A helical minibinder against a lipocalin-like protein from Rufibacter

The target is a lipocalin-like domain-containing protein from the bacterium Rufibacter, and its partner is a 64-residue minibinder.

Target sequence: MKNLSSLFLLLCSMLSFTACSSDDEDDNAAAHLVNKKWQLAEAKVTSPLPIDFYEDLTTCEKDNTLEFKDNNILLLDEGPSKCNPDDAQQEQGAWSISGTTLTLSGVDLGLPISEIKLTVTESSATTLKGTFQETYQGTPVKGKVALKAL

Starting binder: NKEIRRLYFEEMFDNMSVIIEIMENLKEKGFSEEELEKIQKKLIKDAKELIKIALKRKEEKMNQ

Folding the sequences together gives this model.
């Protein structure tokens, strides 16, 4: 019984160590995101009402790009068509990933929130999809966002 | 432009509670799922249009 308990702890240790770290490196959303330009492809609220906000964007808003730099710098570029000529052509912010949560901050995306948290649901060389949940004035708001690689 | 976009989101979210209340009342009155879907789409579309008009008027006042 004493030797069995020691062996069990060793096996649990090895199992935990093996299970925690190596499986996600090839599917890491960060590896797909970096060194590309991305554009919005979908933006909708799904709860409490189904509202498509992507259809409301103008051509000059849809040509904005995000670039995720290796050093966690996020670049927002207004693209070839600026909606407001007084806006800077580029803004610099930050991005990070922890588990499946992608966090964007430090750029003005015209949203009523200063930090965007997406739960990544798909990540590939050409597509990133995520969900969000935010509370607006006491009401939970849930939705979906998609980015496409250029 | 981003300030107008931010106000648009805020006004849309503020109007969601009104639309939800209308839809709940219609559901209680026995409207079908097809009728409810059409009405909801129209309410959302009309809210977007009215908010865009209101924000255009606000933008014009700020430029006076």
């Amino acid at each position: 019984m004493k030797n069995l308990s020691s062996l069990f702890l060793l096996l649990c240790s090895m199992l935990s160590f093996t299970a925690c770290s190596s499986d996600d490196e090839d599917d890491n959303a960060a590896a797909h995101l970096v060194n590309k330009k991305w554009q919005l492809a979908e933006a909708k609220v799904t709860s409490p009402l189904p509202i498509d906000f992507y259809e409301d964007l103008t051509t000059c808003e849809k040509d904005n790009t995000l670039e995720f730099k290796d050093n966690n710098i996020l670049l927002l570029d207004e693209g070839p068509s600026k909606c407001n000529p007084d806006d800077a052509q580029q803004e610099q912010g930050a991005w990070s990933i922890s588990g499946t949560t992608l966090t964007l901050s430090g750029v003005d995306l015209g949203l009523p929130i200063s930090e965007i948290k997406l739960t990544v649901t798909e990540s590939s060389a050409t597509t990133l999809k995520g969900t969000f949940q935010e509370t607006y004035q006491g009401t939970p708001v849930k939705g979906k966002v998609a980015l496409k690689a250029l | 432009n981003k300030e107008i976009r931010r106000l648009y989101f805020e006004e849309m979210f503020d109007n969601m509670s009104v639309i939800i209340e209308i839809m709940e009342n219609l559901k209680e009155k026995g409207f079908s799922e097809e009728e409810l879907e059409k009405i909801q789409k129209k309410l959302i579309k009309d809210a977007k249009e009215l908010i865009k008009i209101a924000l255009k008027r606000k933008e014009e006042k700020m430029n006076q």

The target's site combines nonpolar loop residues, including Leu49, Ile51, Phe53, Leu111 and Pro112, with the strand residue Tyr136 and the acidic Asp56, Glu61, Glu78, Glu91 and Asp108. The binder lays its first helix, containing positions 2 to 20, across this surface, while its second helix contributes positions 40 to 52. All structures and binding outcomes here are computed predictions, and none comes from an experiment. Each step makes replacements in the parent sequence, the best binder up to that point.

The first step is Lys2→Tyr + Arg6→Gln + Phe13→Asp, and predicted affinity decreases sharply. Lys2 forms salt bridges with target Glu78 and Glu91, and Arg6 with Asp108; their neutral successors lose these. Asp13 still meets target Tyr136 but leaves Phe53, and the binder shifts. Lost charge pairing and lost nonpolar contact may both contribute.

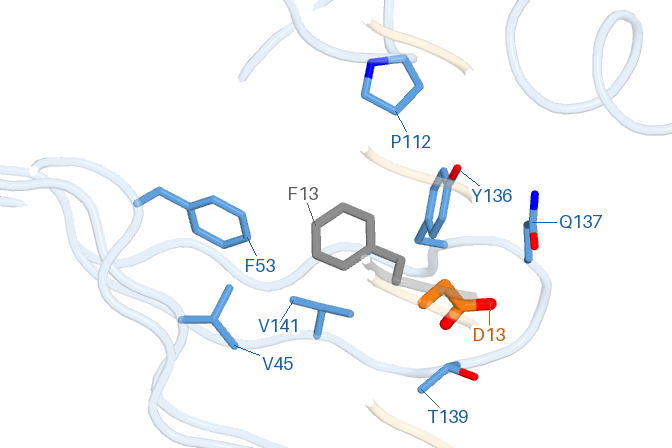
Phe13→Asp near target Phe53 and Tyr136, with the old side chain gray, the new one orange and target residues blue. Throughout, dashed lines are the polar contacts of just the one model drawn; some don't hold up in repeat predictions, and the text doesn't count them.

With Phe13→Val alone, predicted affinity is essentially unchanged, and the parent stays. Valine keeps contact with target Tyr136 without reaching Phe53, and the hydrogen bond to Tyr136 passes from binder Asp14 to Glu10. An aromatic ring appears dispensable at position 13.

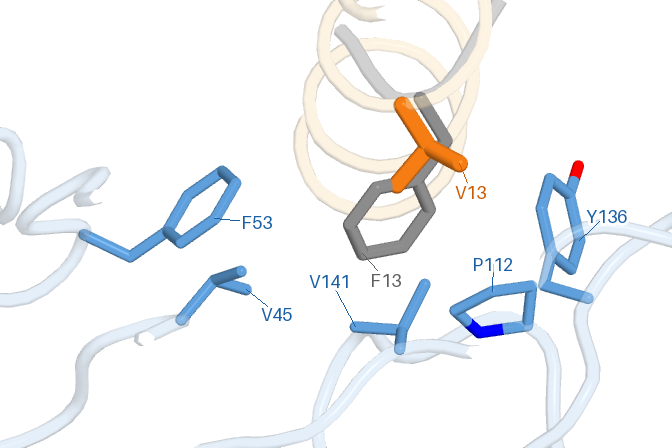
Phe13→Val beside target Phe53 and Tyr136.

Tyr8→Arg + Phe9→Met + Ile44→Leu scores below the parent. Arg8 gains a salt bridge with target Glu61 but gives up tyrosine's contact with Phe53 and hydrogen bond to Asp56. Met9 retains most of phenylalanine's neighbors, and Leu44 extends to target Leu49 and Pro50. Binder Lys52 also loses its salt bridge with Asp56, so weakened contact around that aspartate is one possible cause.

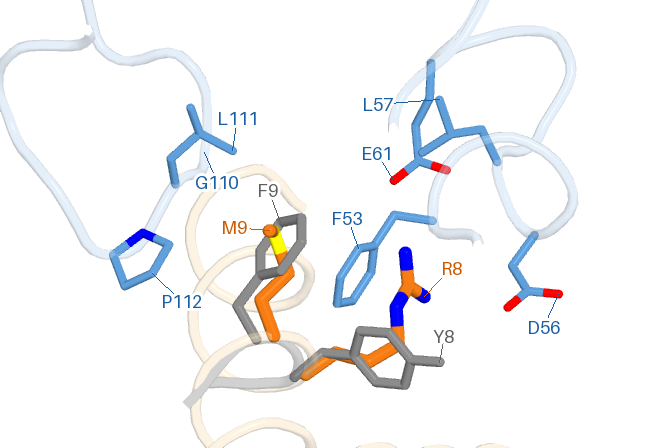
Phe9→Met and Tyr8→Arg near target Phe53, Asp56 and Glu61.

Arg5→Lys + Met12→Tyr + Asp14→Thr is far less likely to bind, by the model. In the parent, Arg5 pairs with target Glu61, Met12 rests against Ile51 and Phe53, and Asp14 hydrogen-bonds to Tyr136. The variant cannot be placed reliably, so its contacts offer no explanation.

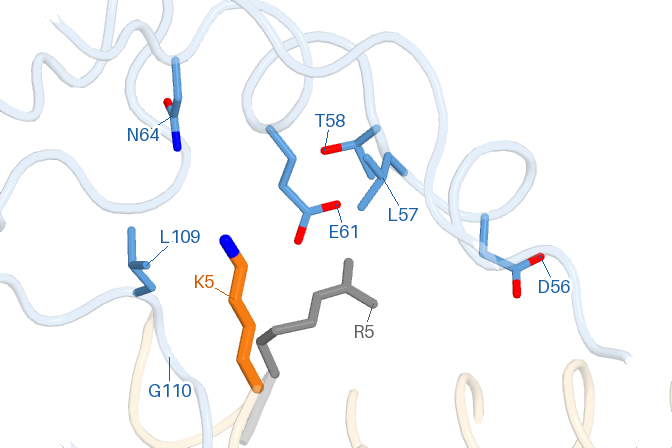
Arg5→Lys with target Asp56, Glu61 and Gly110.

The single replacement Ile44→Phe is predicted to destabilize the complex severely. Ile44, on the second helix, lies against target Ile51. The new binding geometry is uncertain, but a rigid ring may be too bulky here, either for the interface or for the binder's own fold.

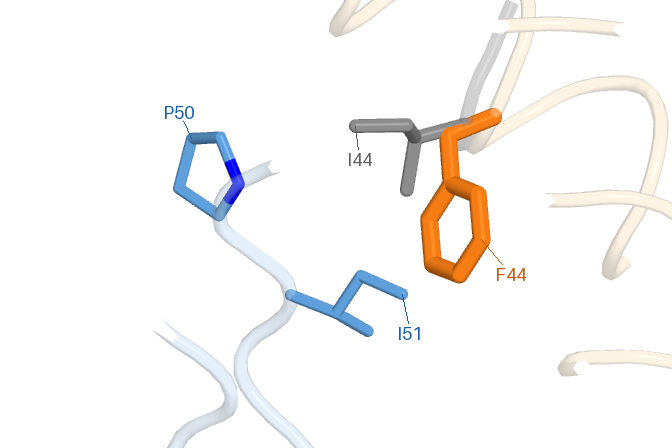
Ile44→Phe beside target Pro50 and Ile51.

For Lys2→Tyr + Met12→Tyr + Ile19→Gln, predicted affinity decreases steeply. The replacements remove the charge facing target Glu78 and Glu91, enlarge the residue against Ile51 and Phe53, and put a polar group where Ile19 meets Leu49. Without a dependable model of this complex, their effects cannot be separated.

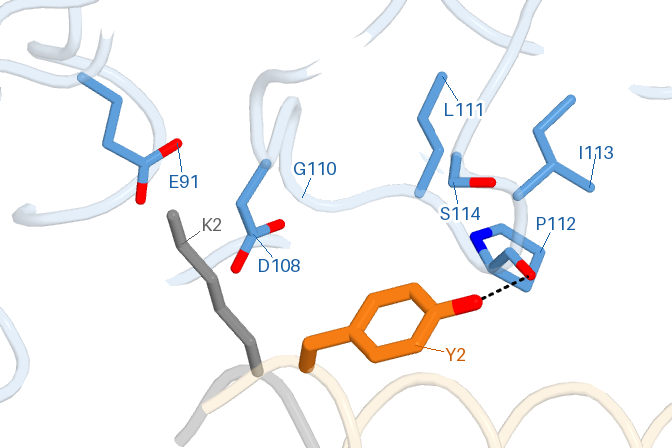
Lys2→Tyr with target Glu91, Asp108 and Gly110.

Phe13→Met + Asp14→Thr + Gln40→Leu scores about level with the parent and is not kept. Methionine preserves contact with target Phe53 and Tyr136, as leucine does with Leu49 and Pro50. Thr14 loses the hydrogen bond to Tyr136 and only grazes Gln137, suggesting that this bond is not essential.

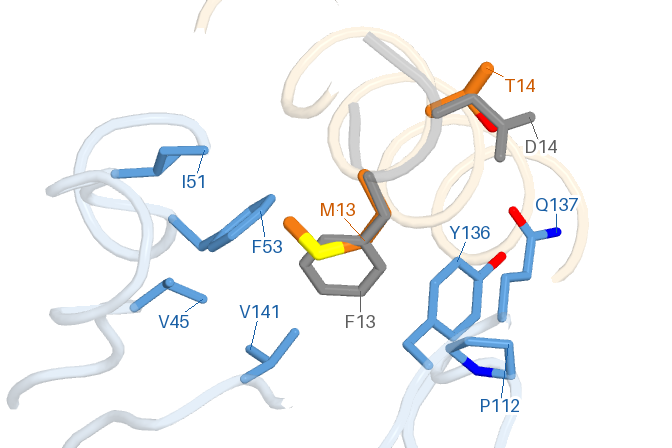
Phe13→Met and Asp14→Thr near target Phe53, Tyr136 and Gln137.

The Phe9→Ile variant is predicted to bind more tightly and becomes the parent sequence. Isoleucine keeps the contacts with target Phe53, Leu111 and Pro112, while binder Arg6 takes up the contact with Gly110. The compact, branched side chain may fit this nonpolar patch better than a ring, although the contacts alone do not establish why.

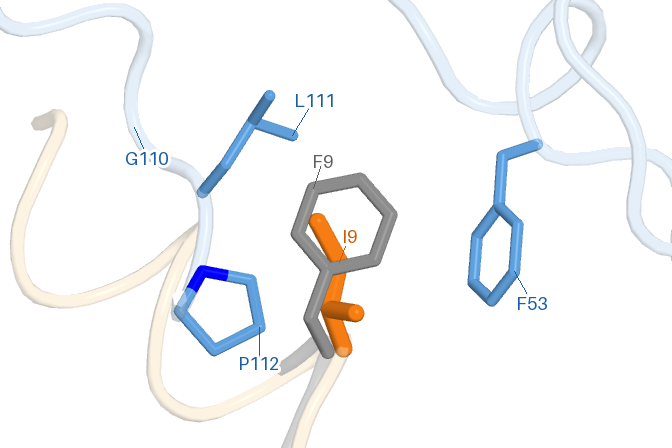
Phe9→Ile among target Phe53, Gly110, Leu111 and Pro112.

Gln40→Met leaves predicted affinity about where it was, and the parent stands. Methionine lies against target Leu49 and Pro50, just as glutamine does and leucine did earlier. The position seems indifferent to polarity among these side chains.

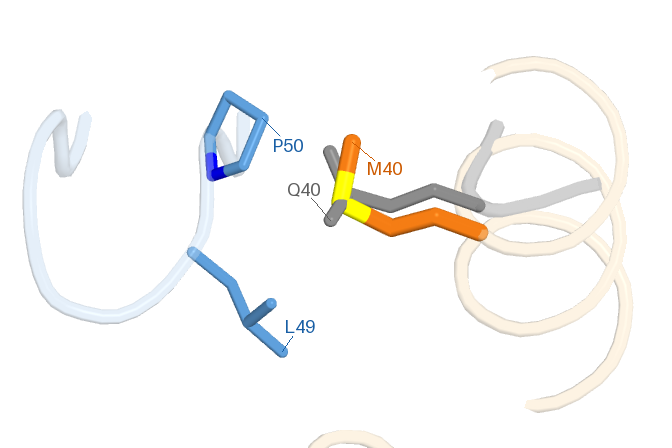
Gln40→Met beside target Leu49 and Pro50.

Lys2→Ile + Arg5→His + Met16→Leu scores far below the parent. His5 hydrogen-bonds to target Glu61, and Leu16 retains methionine's contacts with Pro48, Leu49 and Ile51. Ile2 still touches target Asp108 and Gly110 but cannot pair with Glu78 or Glu91, the most evident loss, though not one tested alone.

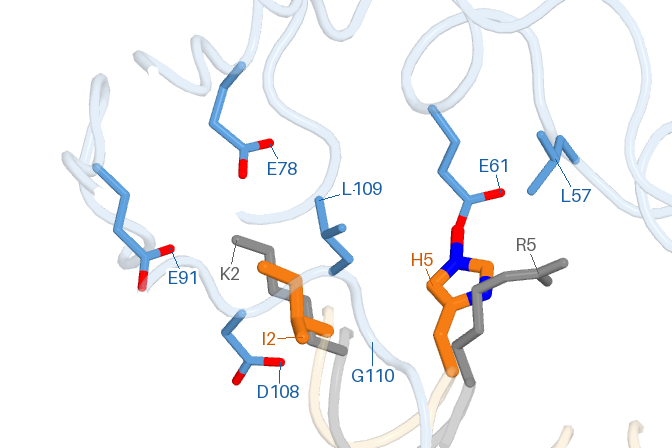
Lys2→Ile and Arg5→His near target Glu61, Glu78 and Glu91.

With Arg5→Leu + Ile9→Gln + Glu10→Thr, the binder is predicted to bind more weakly. Leu5 touches target Leu57 and Glu61 but offers no charge. Gln9 brings a polar amide into isoleucine's nonpolar surroundings, and Thr10 only brushes target Pro112 and Tyr136, which glutamate engages. Binder Lys2 also pulls away from Asp108 and Gly110. Any of these changes could contribute.

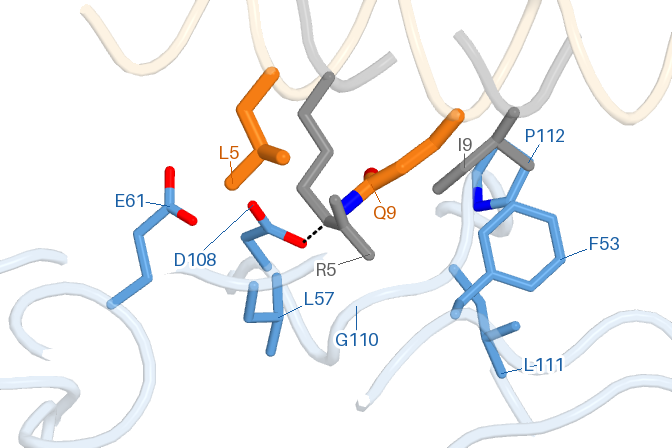
Ile9→Gln and Arg5→Leu near target Phe53, Leu57, Glu61 and Leu111.

Glu10→Asp + Met12→Glu + Ile44→Leu is predicted to destabilize the complex greatly. Asp10 hydrogen-bonds to target Tyr136 but no longer reaches Pro112, and both Glu12 and Leu44 lose contact with Ile51. Glu12 also places a negative charge close to target Asp56, so repulsion may compound the loss of nonpolar contact.

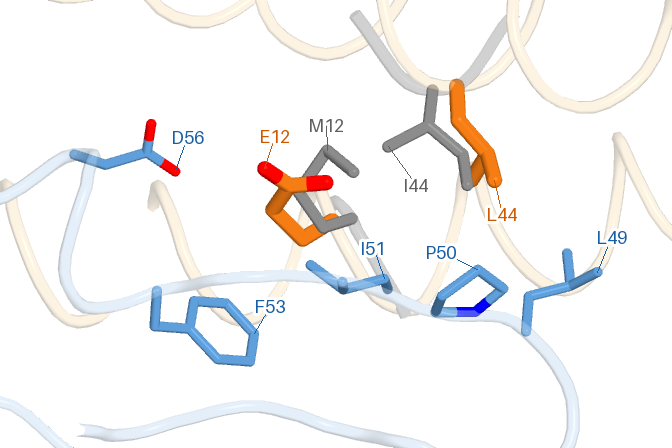
Met12→Glu and Ile44→Leu near target Ile51, Phe53 and Asp56.

Predicted affinity decreases greatly with Lys2→Leu + Met12→Thr + Lys52→Met. Thr12 still touches target Ile51 and Phe53, but Leu2 forfeits the salt bridges with Glu78 and Glu91, and Met52 loses the one with Asp56. Removing positive charge opposite separate acidic patches is a plausible cause.

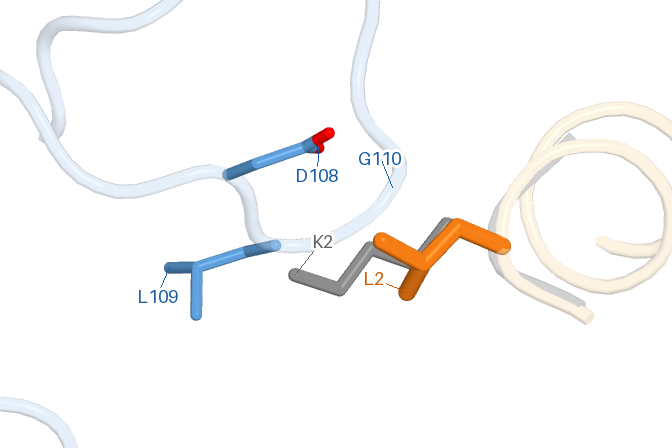
Lys2→Leu near target Asp108, Leu109 and Gly110, with the old binder laid onto the new pose.

Next comes Phe13→Leu + Ser17→Leu + Ile20→Val, for which predicted affinity increases, and all three replacements are carried forward. Leu13 keeps target Tyr136 while releasing Val45, Phe53 and Val141, and Val20 preserves the contacts with Pro48 and Leu49. Where Ser17 has no persistent partner, leucine reaches target Tyr136, Gln137 and Thr139, and binder Asp14 gains a hydrogen bond to Gln137. This added coverage may explain the gain, but no variant isolates it.

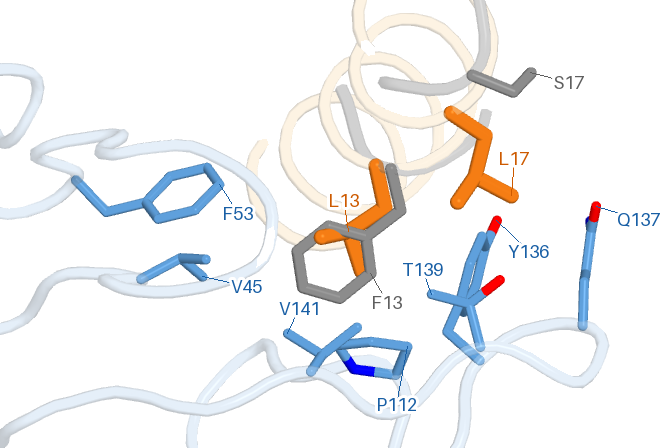
Phe13→Leu and Ser17→Leu near target Tyr136, Gln137 and Thr139.

Ile9→Met + Leu13→Met + Lys48→Arg is less likely to bind than this new parent, by the model. Met9 has the same neighbors as isoleucine, and Met13 adds target Phe53 and Val141. Arg48 keeps lysine's salt bridge with target Asp56 but loses that with Glu55, while binder Arg5 loosens from Glu61. The wider reach at position 13 apparently does not offset the other changes.

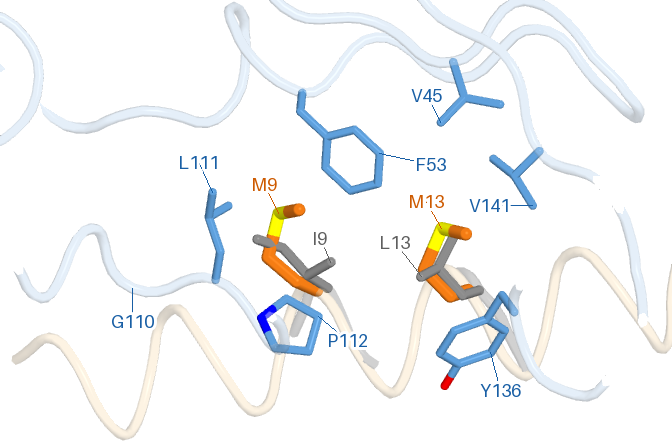
Ile9→Met and Leu13→Met among target Phe53, Leu111, Tyr136 and Val141.

Leu13→Ser, made alone, scores below the parent. Serine still touches target Tyr136, but binder Arg6 loses its bonds to Asp108 and Leu111, and Ile9 loses Pro112. A nonpolar side chain at position 13 may help seat the preceding turns of the helix, a role that valine also appears able to fill.

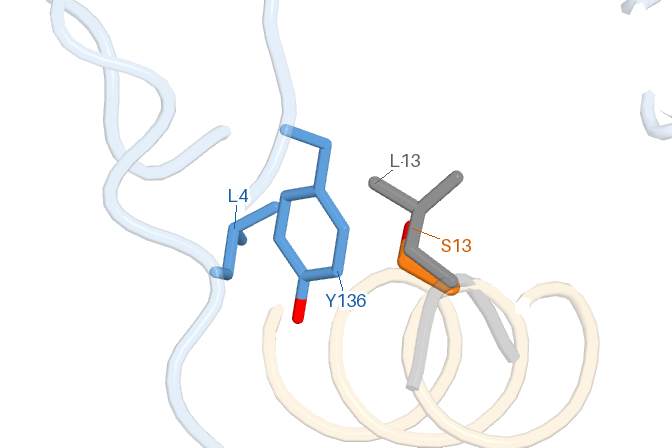
Leu13→Ser with target Leu4 and Tyr136.

The best design overall carries Phe9→Ile + Phe13→Leu + Ser17→Leu + Ile20→Val. It is predicted to bind far more tightly than the starting binder, and its interface is modelled with confidence.

Final binder: NKEIRRLYIEEMLDNMLVIVEIMENLKEKGFSEEELEKIQKKLIKDAKELIKIALKRKEEKMNQ

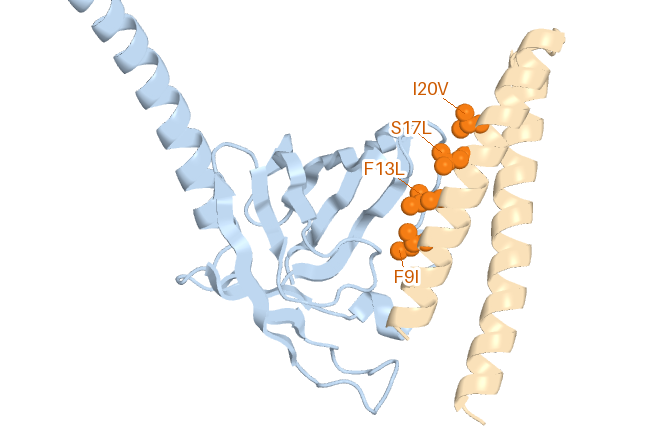
The whole final complex, with the target pale blue, the binder pale orange and side chains that differ from the start as orange spheres.

For this target, the predictions favor a helix with a nonpolar face of moderately sized side chains. Binder Ile9 suits the patch formed by target Phe53, Leu111 and Pro112, while Leu13 and Leu17 cover Tyr136 and its neighbors. Met12, Met16, Ile19 and Val20 line the target loop from Pro48 to Phe53. Position 40 accepts glutamine, leucine or methionine.

Around this face, the favored designs match the target's acids with positive charge: Lys2 with Glu78 and Glu91, Arg5 with Glu61, Arg6 with Asp108, and Lys48 and Lys52 with Asp56, which also accepts a hydrogen bond from binder Tyr8. Single replacements argue against phenylalanine at position 44 and serine at position 13. With less certainty, because they were tried only in combination, the predictions also disfavor removing the charge of Lys2, making position 9 polar, and replacing Met12 with an aromatic, polar or acidic residue.